Tuning a nanobody against an AAA family ATPase

The surface this binder covers is a stretch of helix, loop and strand on an AAA family ATPase from Bacillota. Glutamates line the helices, mixed with methionines, a tyrosine and a lysine, and the backbone of a strand runs alongside.

The target, possibly one domain of a larger protein: MIERPLYLDKIMPFVDTPFVKILTGVRRCGKSTILKMIIKKLREEKHVDDEQILSYRFDSMEYEDMTTKELYLEIKSKILQPKKTYLFLDEIQEIEGWEKVVNTLASDFDVDIYI

The starting binder, a nanobody of 116 residues: EVQLQASGGGLVQAGGSLRLSCAASRSISSFLSVGWYRQAPGKQRELVASIFASGRTYYPDSVKGRFAISRDNAENTVYLQMNSLKPEDTAVYYCNTRDNADTEFWGQGTQVTVSS

In silico complex, binder last:
Amino acid sequence: MIERPLYLDKIMPFVDTPFVKILTGVRRCGKSTILKMIIKKLREEKHVDDEQILSYRFDSMEYEDMTTKELYLEIKSKILQPKKTYLFLDEIQEIEGWEKVVNTLASDFDVDIYI
Amino acid sequence: EVQLQASGGGLVQAGGSLRLSCAASRSISSFLSVGWYRQAPGKQRELVASIFASGRTYYPDSVKGRFAISRDNAENTVYLQMNSLKPEDTAVYYCNTRDNADTEFWGQGTQVTVSS
Repeated sequence: MIERPLYLDKIMPFVDTPFVKILTGVRRCGKSTILKMIIKKLREEKHVDDEQILSYRFDSMEYEDMTTKELYLEIKSKILQPKKTYLFLDEIQEIEGWEKVVNTLASDFDVDIYI
Repeated sequence: EVQLQASGGGLVQAGGSLRLSCAASRSISSFLSVGWYRQAPGKQRELVASIFASGRTYYPDSVKGRFAISRDNAENTVYLQMNSLKPEDTAVYYCNTRDNADTEFWGQGTQVTVSS
């Protein structure tokens, strides 16, 4: 059963735009699946290299005490320039102050951001 | 796939030290993080140390100040220095990594036994 093409159809036109793509409904089953499907589409249709894809899941215990500054520096350390980075930030609401981090990354780097 | 080889376990007296090693089959610069977990019999696996690409580390309170994680990018190896060991630290220790696409890979465990 493929229920997810409808979400993909809504998102894919915004790929490579400066808008932060926010996948609403964190209570929906399958958000992580949708993110993986977007990654697959990027690889197959847009020929994005694996090194351009950067995906985090912030509900892991290893982020428990991470500050917004530390998060920014961590993501910055993985961004490859001049190539565009496709950045997937799953469960980022677990990080207090995450909006500033996202806005700063979008301002500072050539990134395509999915939340 | 990614292969992780953990080594350095053994028997040590309380108050002693051990250094665990986790060798990766792929450049560790390709990982978001490398971590050490432990599991004692009848208990859930718990995170005891993590090191991120930036060099930032994380430790739970139970080991903070006694354990230190480090890495050698040239050797594709991550280390866990365990000092002031207690009988409560007795467990199988596993290394784990997350790649840039947030895929987890696990190594085989190495037994650490701390005698009183």

Every structure and every effect on binding here comes from a prediction model, not a laboratory test. Numbering runs sequentially along each chain and follows no antibody scheme.

At the start, all three of the nanobody's binding loops take part. CDR1 reaches target Y56, E62 and K78, CDR2 lies across the acidic stretch from target E62 to E74, and CDR3 meets the strand around target S55. Each variant is built on the incumbent, the best design so far, and compared with it.

1. The variant with S to R at position 54 and R to Y at position 98 is predicted to underperform the incumbent by a wide margin. In the starting binder, S54 hydrogen-bonds to target E74, and R98 forms a salt bridge with target E62. The variant cannot be placed reliably on the target, so crowding at 54 and a lost charge pair at 98 are only plausible causes.

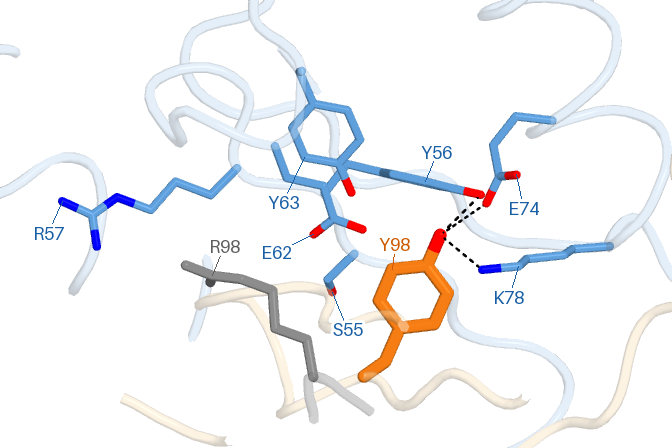
R to Y at position 98 near target R57 and E62, with the old side chain gray, the new one orange and target residues blue. The close-ups each come from a single predicted structure, whose polar contacts are dashed; the description keeps to bonds found in a majority of the models.

2. Changing S to H at position 54 and R to H at position 98 is likely a setback. Binder H54 rests against target L73 and E74 and keeps its backbone hydrogen bond, while H98 only grazes target R57. Histidine is shorter than arginine and mostly neutral, which may be why the bridge to target E62 disappears.

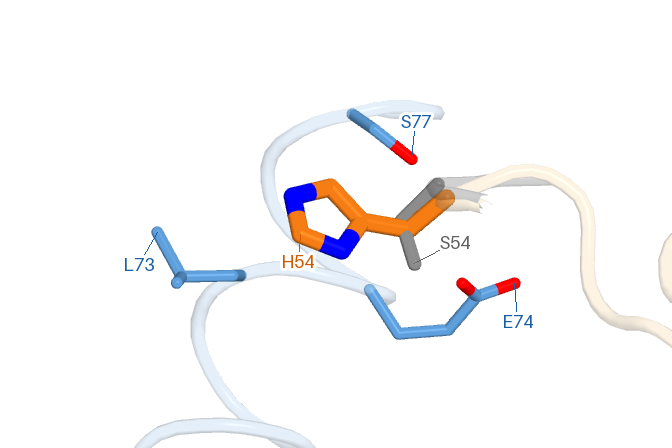
S to H at position 54, beside target L73, E74 and S77.

3. In comparison to the incumbent, the binder carrying S to R at position 33, F to L at 52, Y to D at 58 and R to K at 98 shows a large loss of predicted affinity. Binder R33 and K98 both pair with target E62, but L52 touches only target E74 and D58 makes no lasting contact. Swapping a ring for a carboxylate beside an acidic patch is a reasonable suspect.

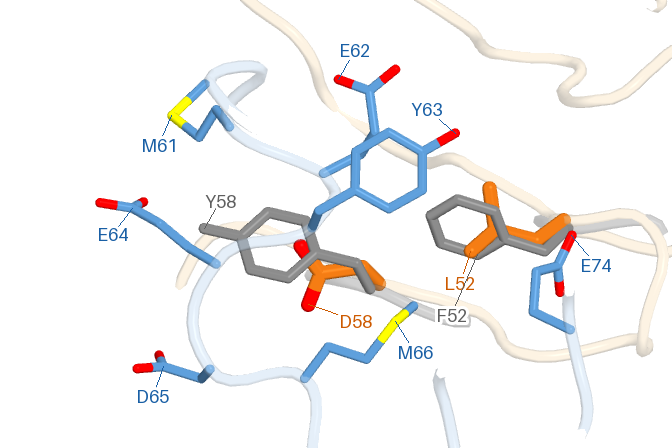
F to L at position 52 and Y to D at 58, with target E62, E64 and E74.

4. The change of S to Q at position 30 and R to I at position 56 is neutral for predicted binding. Binder residue 30 just brushes target K78 either way. Binder I56 stays against target E70 but gives up arginine's salt bridge there and its contacts with target D65 and M66, suggesting that these are dispensable. The starting design remains the incumbent.

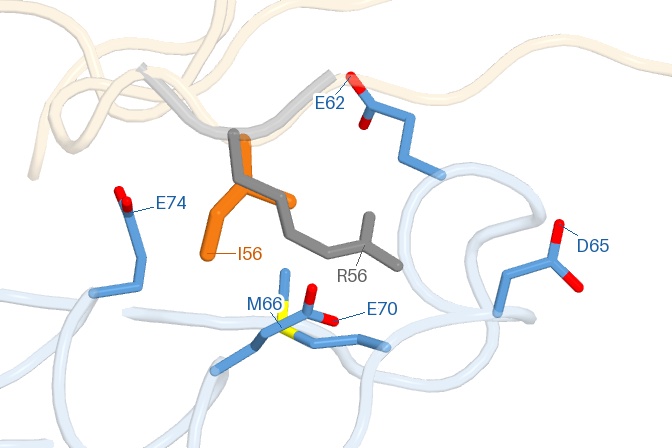
R to I at position 56, near target D65, M66 and E70.

5. Consider F to Y at position 52 with S to V at position 54. Relative to the incumbent, modelled affinity is lowered. Binder Y52 keeps the ring's contacts and adds a hydrogen bond to the backbone of target E62. Binder V54 loses serine's side-chain bond to target E74, and binder N100 lets go of target K78. The added hydroxyl or the branched valine may fit awkwardly.

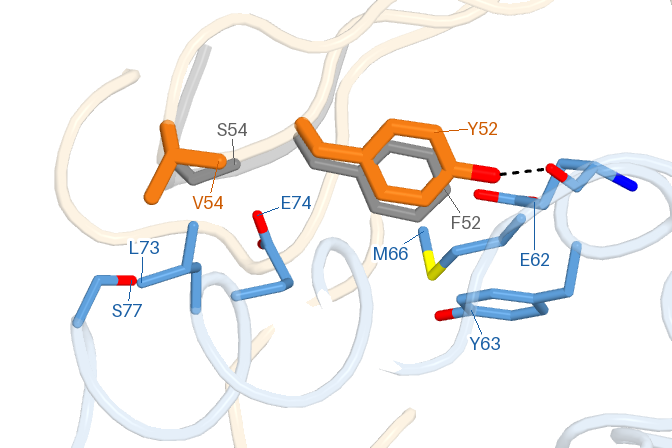
F to Y at position 52 and S to V at 54, with target E62, Y63 and E74.

6. The variant with A to S at position 53 and Y to F at position 58 underperforms the incumbent in predicted binding. Binder A53 bonds through its backbone to target E74 and leans on target K78, whereas serine hardly reaches either, and the neighbouring backbone bond from binder S54 goes too. Binder F58 trades a hydrogen bond to target E64 for broader packing. The loosened loop seems the likelier culprit.

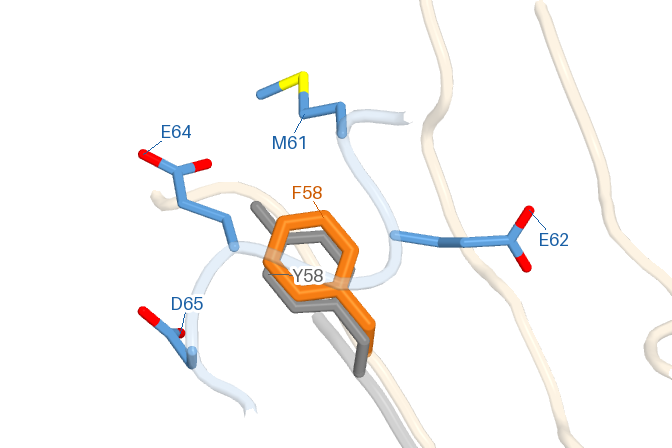
Y to F at position 58, beside target M61, E62 and E64.

7. Combining A to K at position 53, Y to I at 58, R to Q at 98 and N to D at 100 is likely a major setback. The original residues engage target E74, E64, E62 and K78, so the mutations disturb much of the interface at once. No trustworthy bound arrangement emerges, and no single mutation can be blamed.

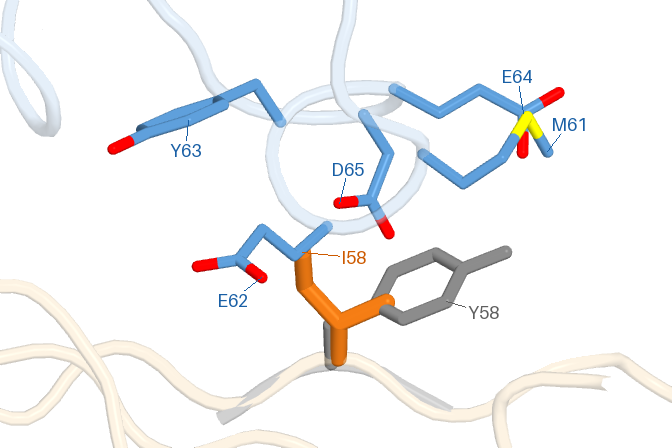
Y to I at position 58 near target M61, E62 and E64, with the variant laid onto the earlier design's pose.

8. In comparison to the incumbent, the binder carrying S to K at position 33 and S to A at position 54 shows a gain in predicted affinity. Binder K33 lies along target E62 and replaces serine's hydrogen bond with a salt bridge, while binder R98 loses its own. Binder A54 holds target E74 by backbone bonding and packing, so the hydroxyl appears unnecessary. Either mutation could supply the gain, and both carry forward.

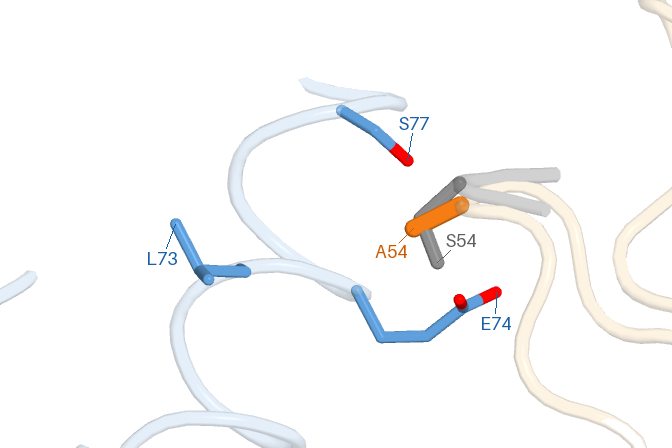
S to A at position 54, beside target L73, E74 and S77.

9. The change of F to L at position 31 and K to T at position 33 is neutral for modelled binding. Binder residue 31 meets target K78 through its backbone, which leucine does as well. Binder T33 scarcely reaches target E62, but binder R98 resumes its salt bridge there, perhaps covering for the missing lysine. The incumbent stays.

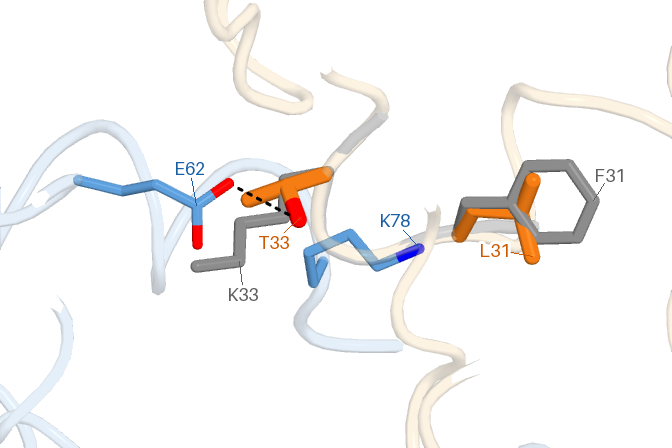
K to T at position 33 and F to L at 31, with target E62 and K78.

10. Consider R to T at position 56 with N to D at position 100. Predicted affinity is neither clearly raised nor lowered, and neither mutation is kept. Binder T56 loses the salt bridge to target E70 but hydrogen-bonds to target E74. Binder D100 keeps its backbone pairing with target S55 and gains a salt bridge to target K78. The exchanges may simply cancel.

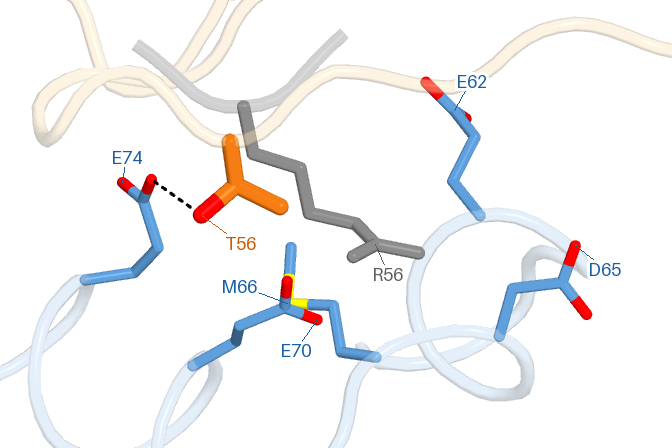
R to T at position 56, near target M66, E70 and E74.

11. The variant with F to I at position 52 and R to Q at position 56 is predicted to underperform the incumbent. Binder I52 no longer reaches target M66 or E74, and binder Q56 touches only target E62. CDR1 also loses backbone bonds to target K78. Since position 56 has tolerated other residues, isoleucine's shape at 52 is the stronger suspect.

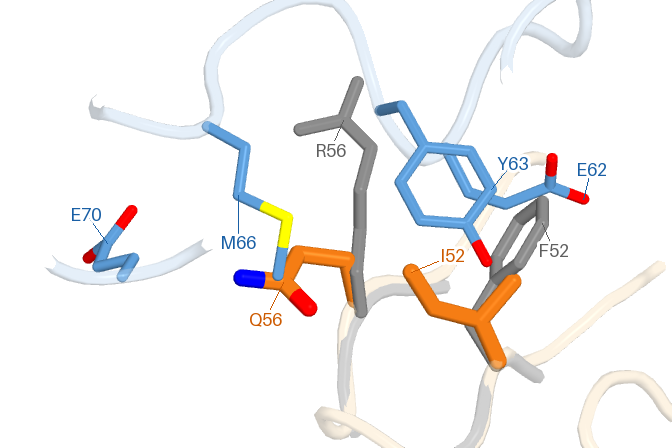
F to I at position 52 and R to Q at 56 near target E62, Y63 and M66, with the old binder laid onto the new pose.

12. Combining S to Y at position 29, F to T at 31, L to I at 32 and Y to R at 58 is likely a severe setback. CDR1 actually gains contacts, with binder Y29 against target S77 and L80. Binder R58, however, exchanges ring packing on target M61 and E62 for a bond to the M61 backbone, and binder L47 and S50 lose touch with E62. That patch may need a nonpolar cover more than another charge.

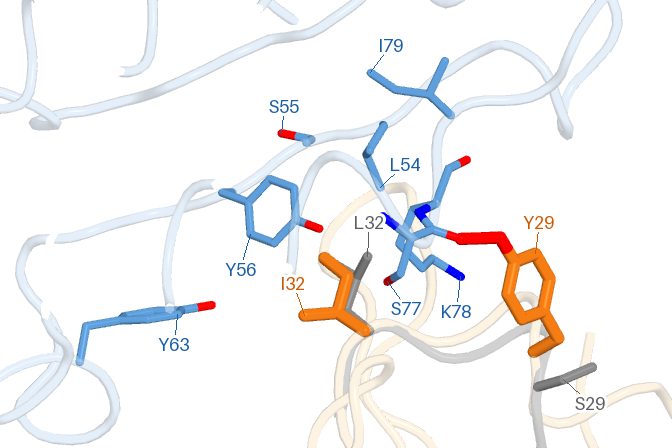
L to I at position 32 and S to Y at 29, with target Y56, S77 and K78.

13. In comparison to the incumbent, the binder carrying L to I at position 32, Y to F at 58, A to L at 101 and D to L at 102 shows a gain in computed affinity. Binder I32 adds contact with target K78, and binder F58 still covers target M61 and E62. In CDR3, L101 settles against target D50 and I53, where alanine offers little, and L102 trades a salt bridge with target R57 for packing on target Y56. Broader nonpolar contact plausibly outweighs the lost charge pair. All four mutations join the incumbent.

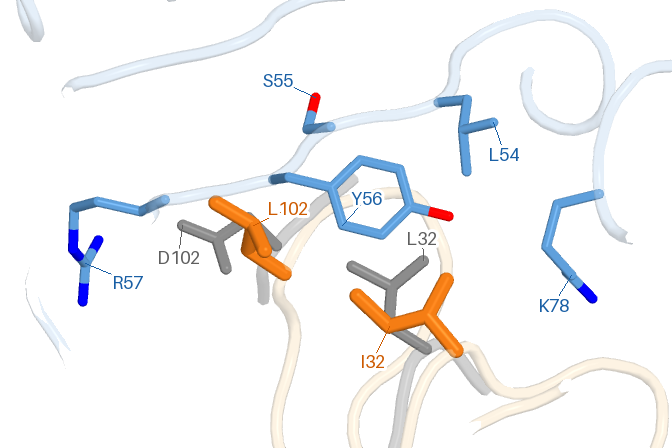
L to I at position 32 and D to L at 102, with target S55, Y56, R57 and K78.

14. The change of K to Y at position 33, F to Y at 52, G to N at 55 and L to Y at 102 badly hurts predicted binding. Binder Y33 reduces the salt bridge with target E62 to a hydrogen bond. Binder residues 53 and 55 lose their backbone bonds to target E74, as do 29 and 30 to target K78. The added bulk may be unseating both loops.

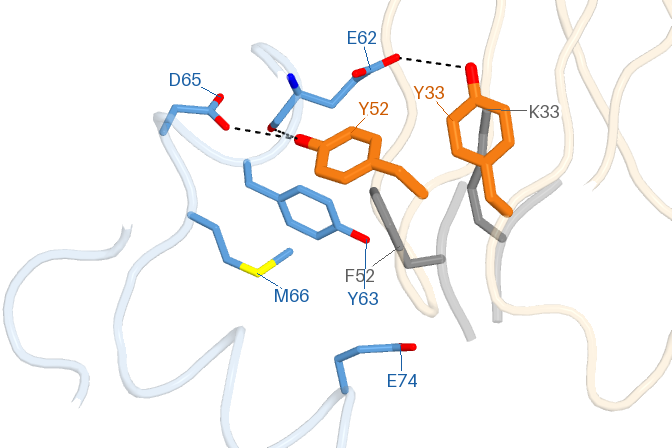
F to Y at position 52 and K to Y at 33, near target E62, Y63 and M66.

15. Consider S to A at position 30 with F to L at position 58. Expected affinity is about level with the incumbent, which stays. Binder A30 keeps the backbone bond to target K78, which needs no hydroxyl. Binder L58 covers target E62 but not M61, and although other contacts with E62 thin out, a smaller nonpolar side chain seems adequate.

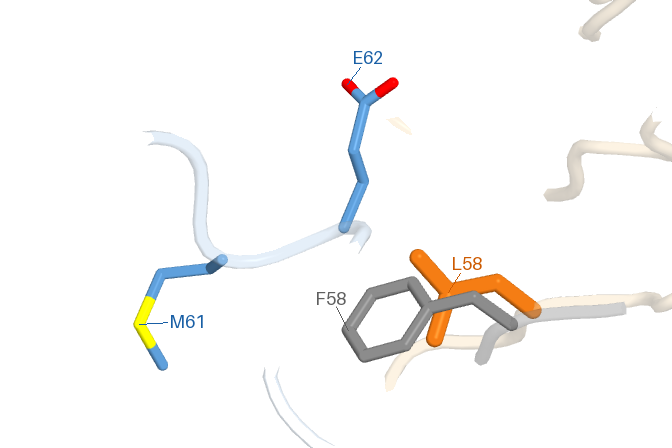
F to L at position 58, beside target M61 and E62.

16. The variant with K to R at position 33 and N to Y at position 100 underperforms the incumbent in modelled binding. Binder R33 keeps the salt bridge to target E62 without lysine's packing. Binder Y100 reaches out to target I39 and R43 but loses asparagine's bonds to the backbone of target D50 and I53. A snug fit at the strand may matter more than reach.

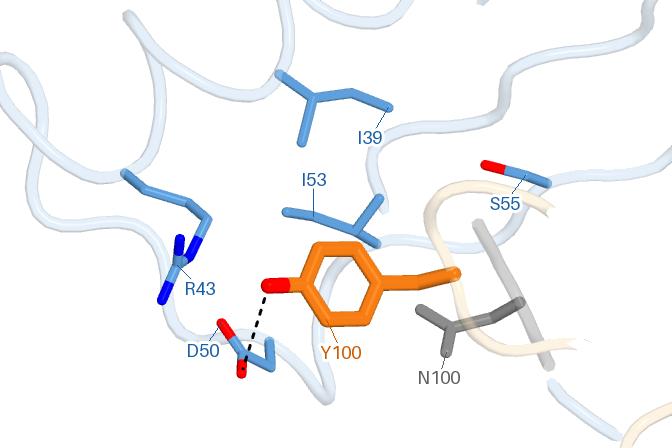
N to Y at position 100 near target I39, R43, D50 and I53, with the old binder laid onto the new pose.

17. Combining I to W at position 32, F to R at 52, A to R at 53 and G to R at 55 is likely a large setback. No dependable complex is predicted, so there are no new contacts to read. Arginines might seem to suit an acidic surface, but binder A53 and G55 bring their backbone right up to target E74, probably leaving little room for long side chains.

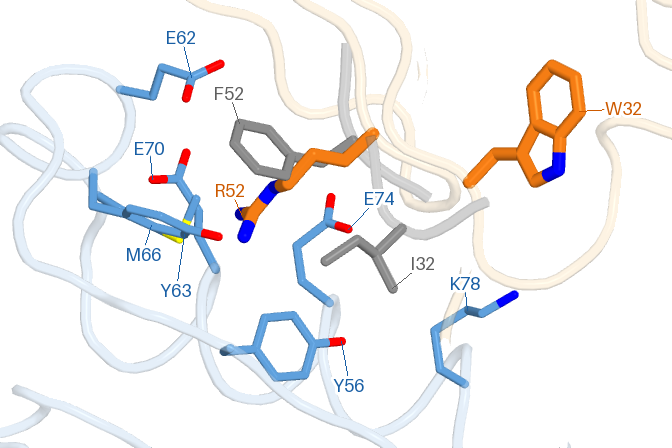
F to R at position 52 and I to W at 32 near target Y56, Y63 and E74, with the variant laid onto the earlier design's pose.

18. In comparison to the incumbent, the binder carrying F to L at position 52 and T to I at position 57 shows a gain in predicted affinity, and both mutations are kept. Binder L52 retains target Y63 and E74 while releasing E62 and M66, and binder R56 shifts a hydrogen bond from the backbone of target D65 to that of E64. Binder residue 57 makes no lasting contact in either form. The contacts do not explain the gain. The same leucine appears in variant 3, a reminder that a poor combination can contain a usable mutation.

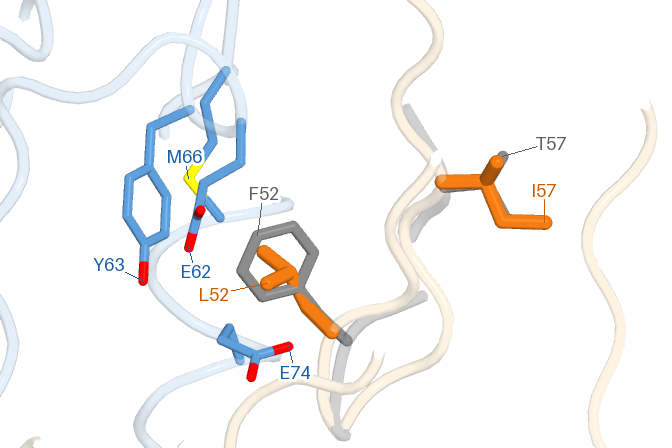
F to L at position 52 and T to I at 57, with target E62, Y63, M66 and E74.

Variant 18 is the best design overall, with a confidently modelled interface and far better predicted binding than the start. It carries K33 and A54 from variant 8, I32, F58, L101 and L102 from variant 13, and its own L52 and I57.

The final sequence: EVQLQASGGGLVQAGGSLRLSCAASRSISSFIKVGWYRQAPGKQRELVASILAAGRIFYPDSVKGRFAISRDNAENTVYLQMNSLKPEDTAVYYCNTRDNLLTEFWGQGTQVTVSS

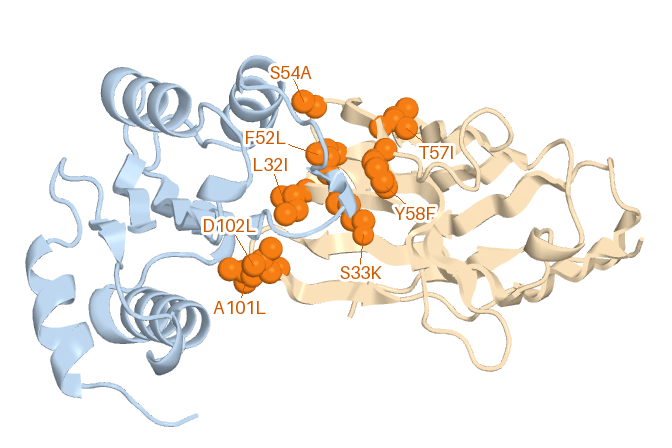
The whole final complex, with the target pale blue, the binder pale orange and side chains that differ from the start as orange spheres.

What does this target want from a binder? Every variant changes several residues, so the answers are inferences. At target E62, the predictions favor a positive partner, binder K33 or R98, with an aromatic or leucine side chain nearby at position 58. Every variant that replaces R98 or puts a charge at 58 fares worse.

At target E74 and K78, they favor a close approach by the binder's backbone, through positions 29 and 30 and through alanines at 53 and 54. Leucine or phenylalanine suits position 52, whereas variants with tyrosine, isoleucine or arginine there all fall behind. Binder positions 30, 31 and 56 look more forgiving.

Along the target strand, they favor a compact polar residue at binder position 100, pairing its backbone with target S55, and aliphatic side chains at 32, 101 and 102. The main things to avoid are extra bulk at binder positions 53 to 55 and arginines added merely because the surface is acidic.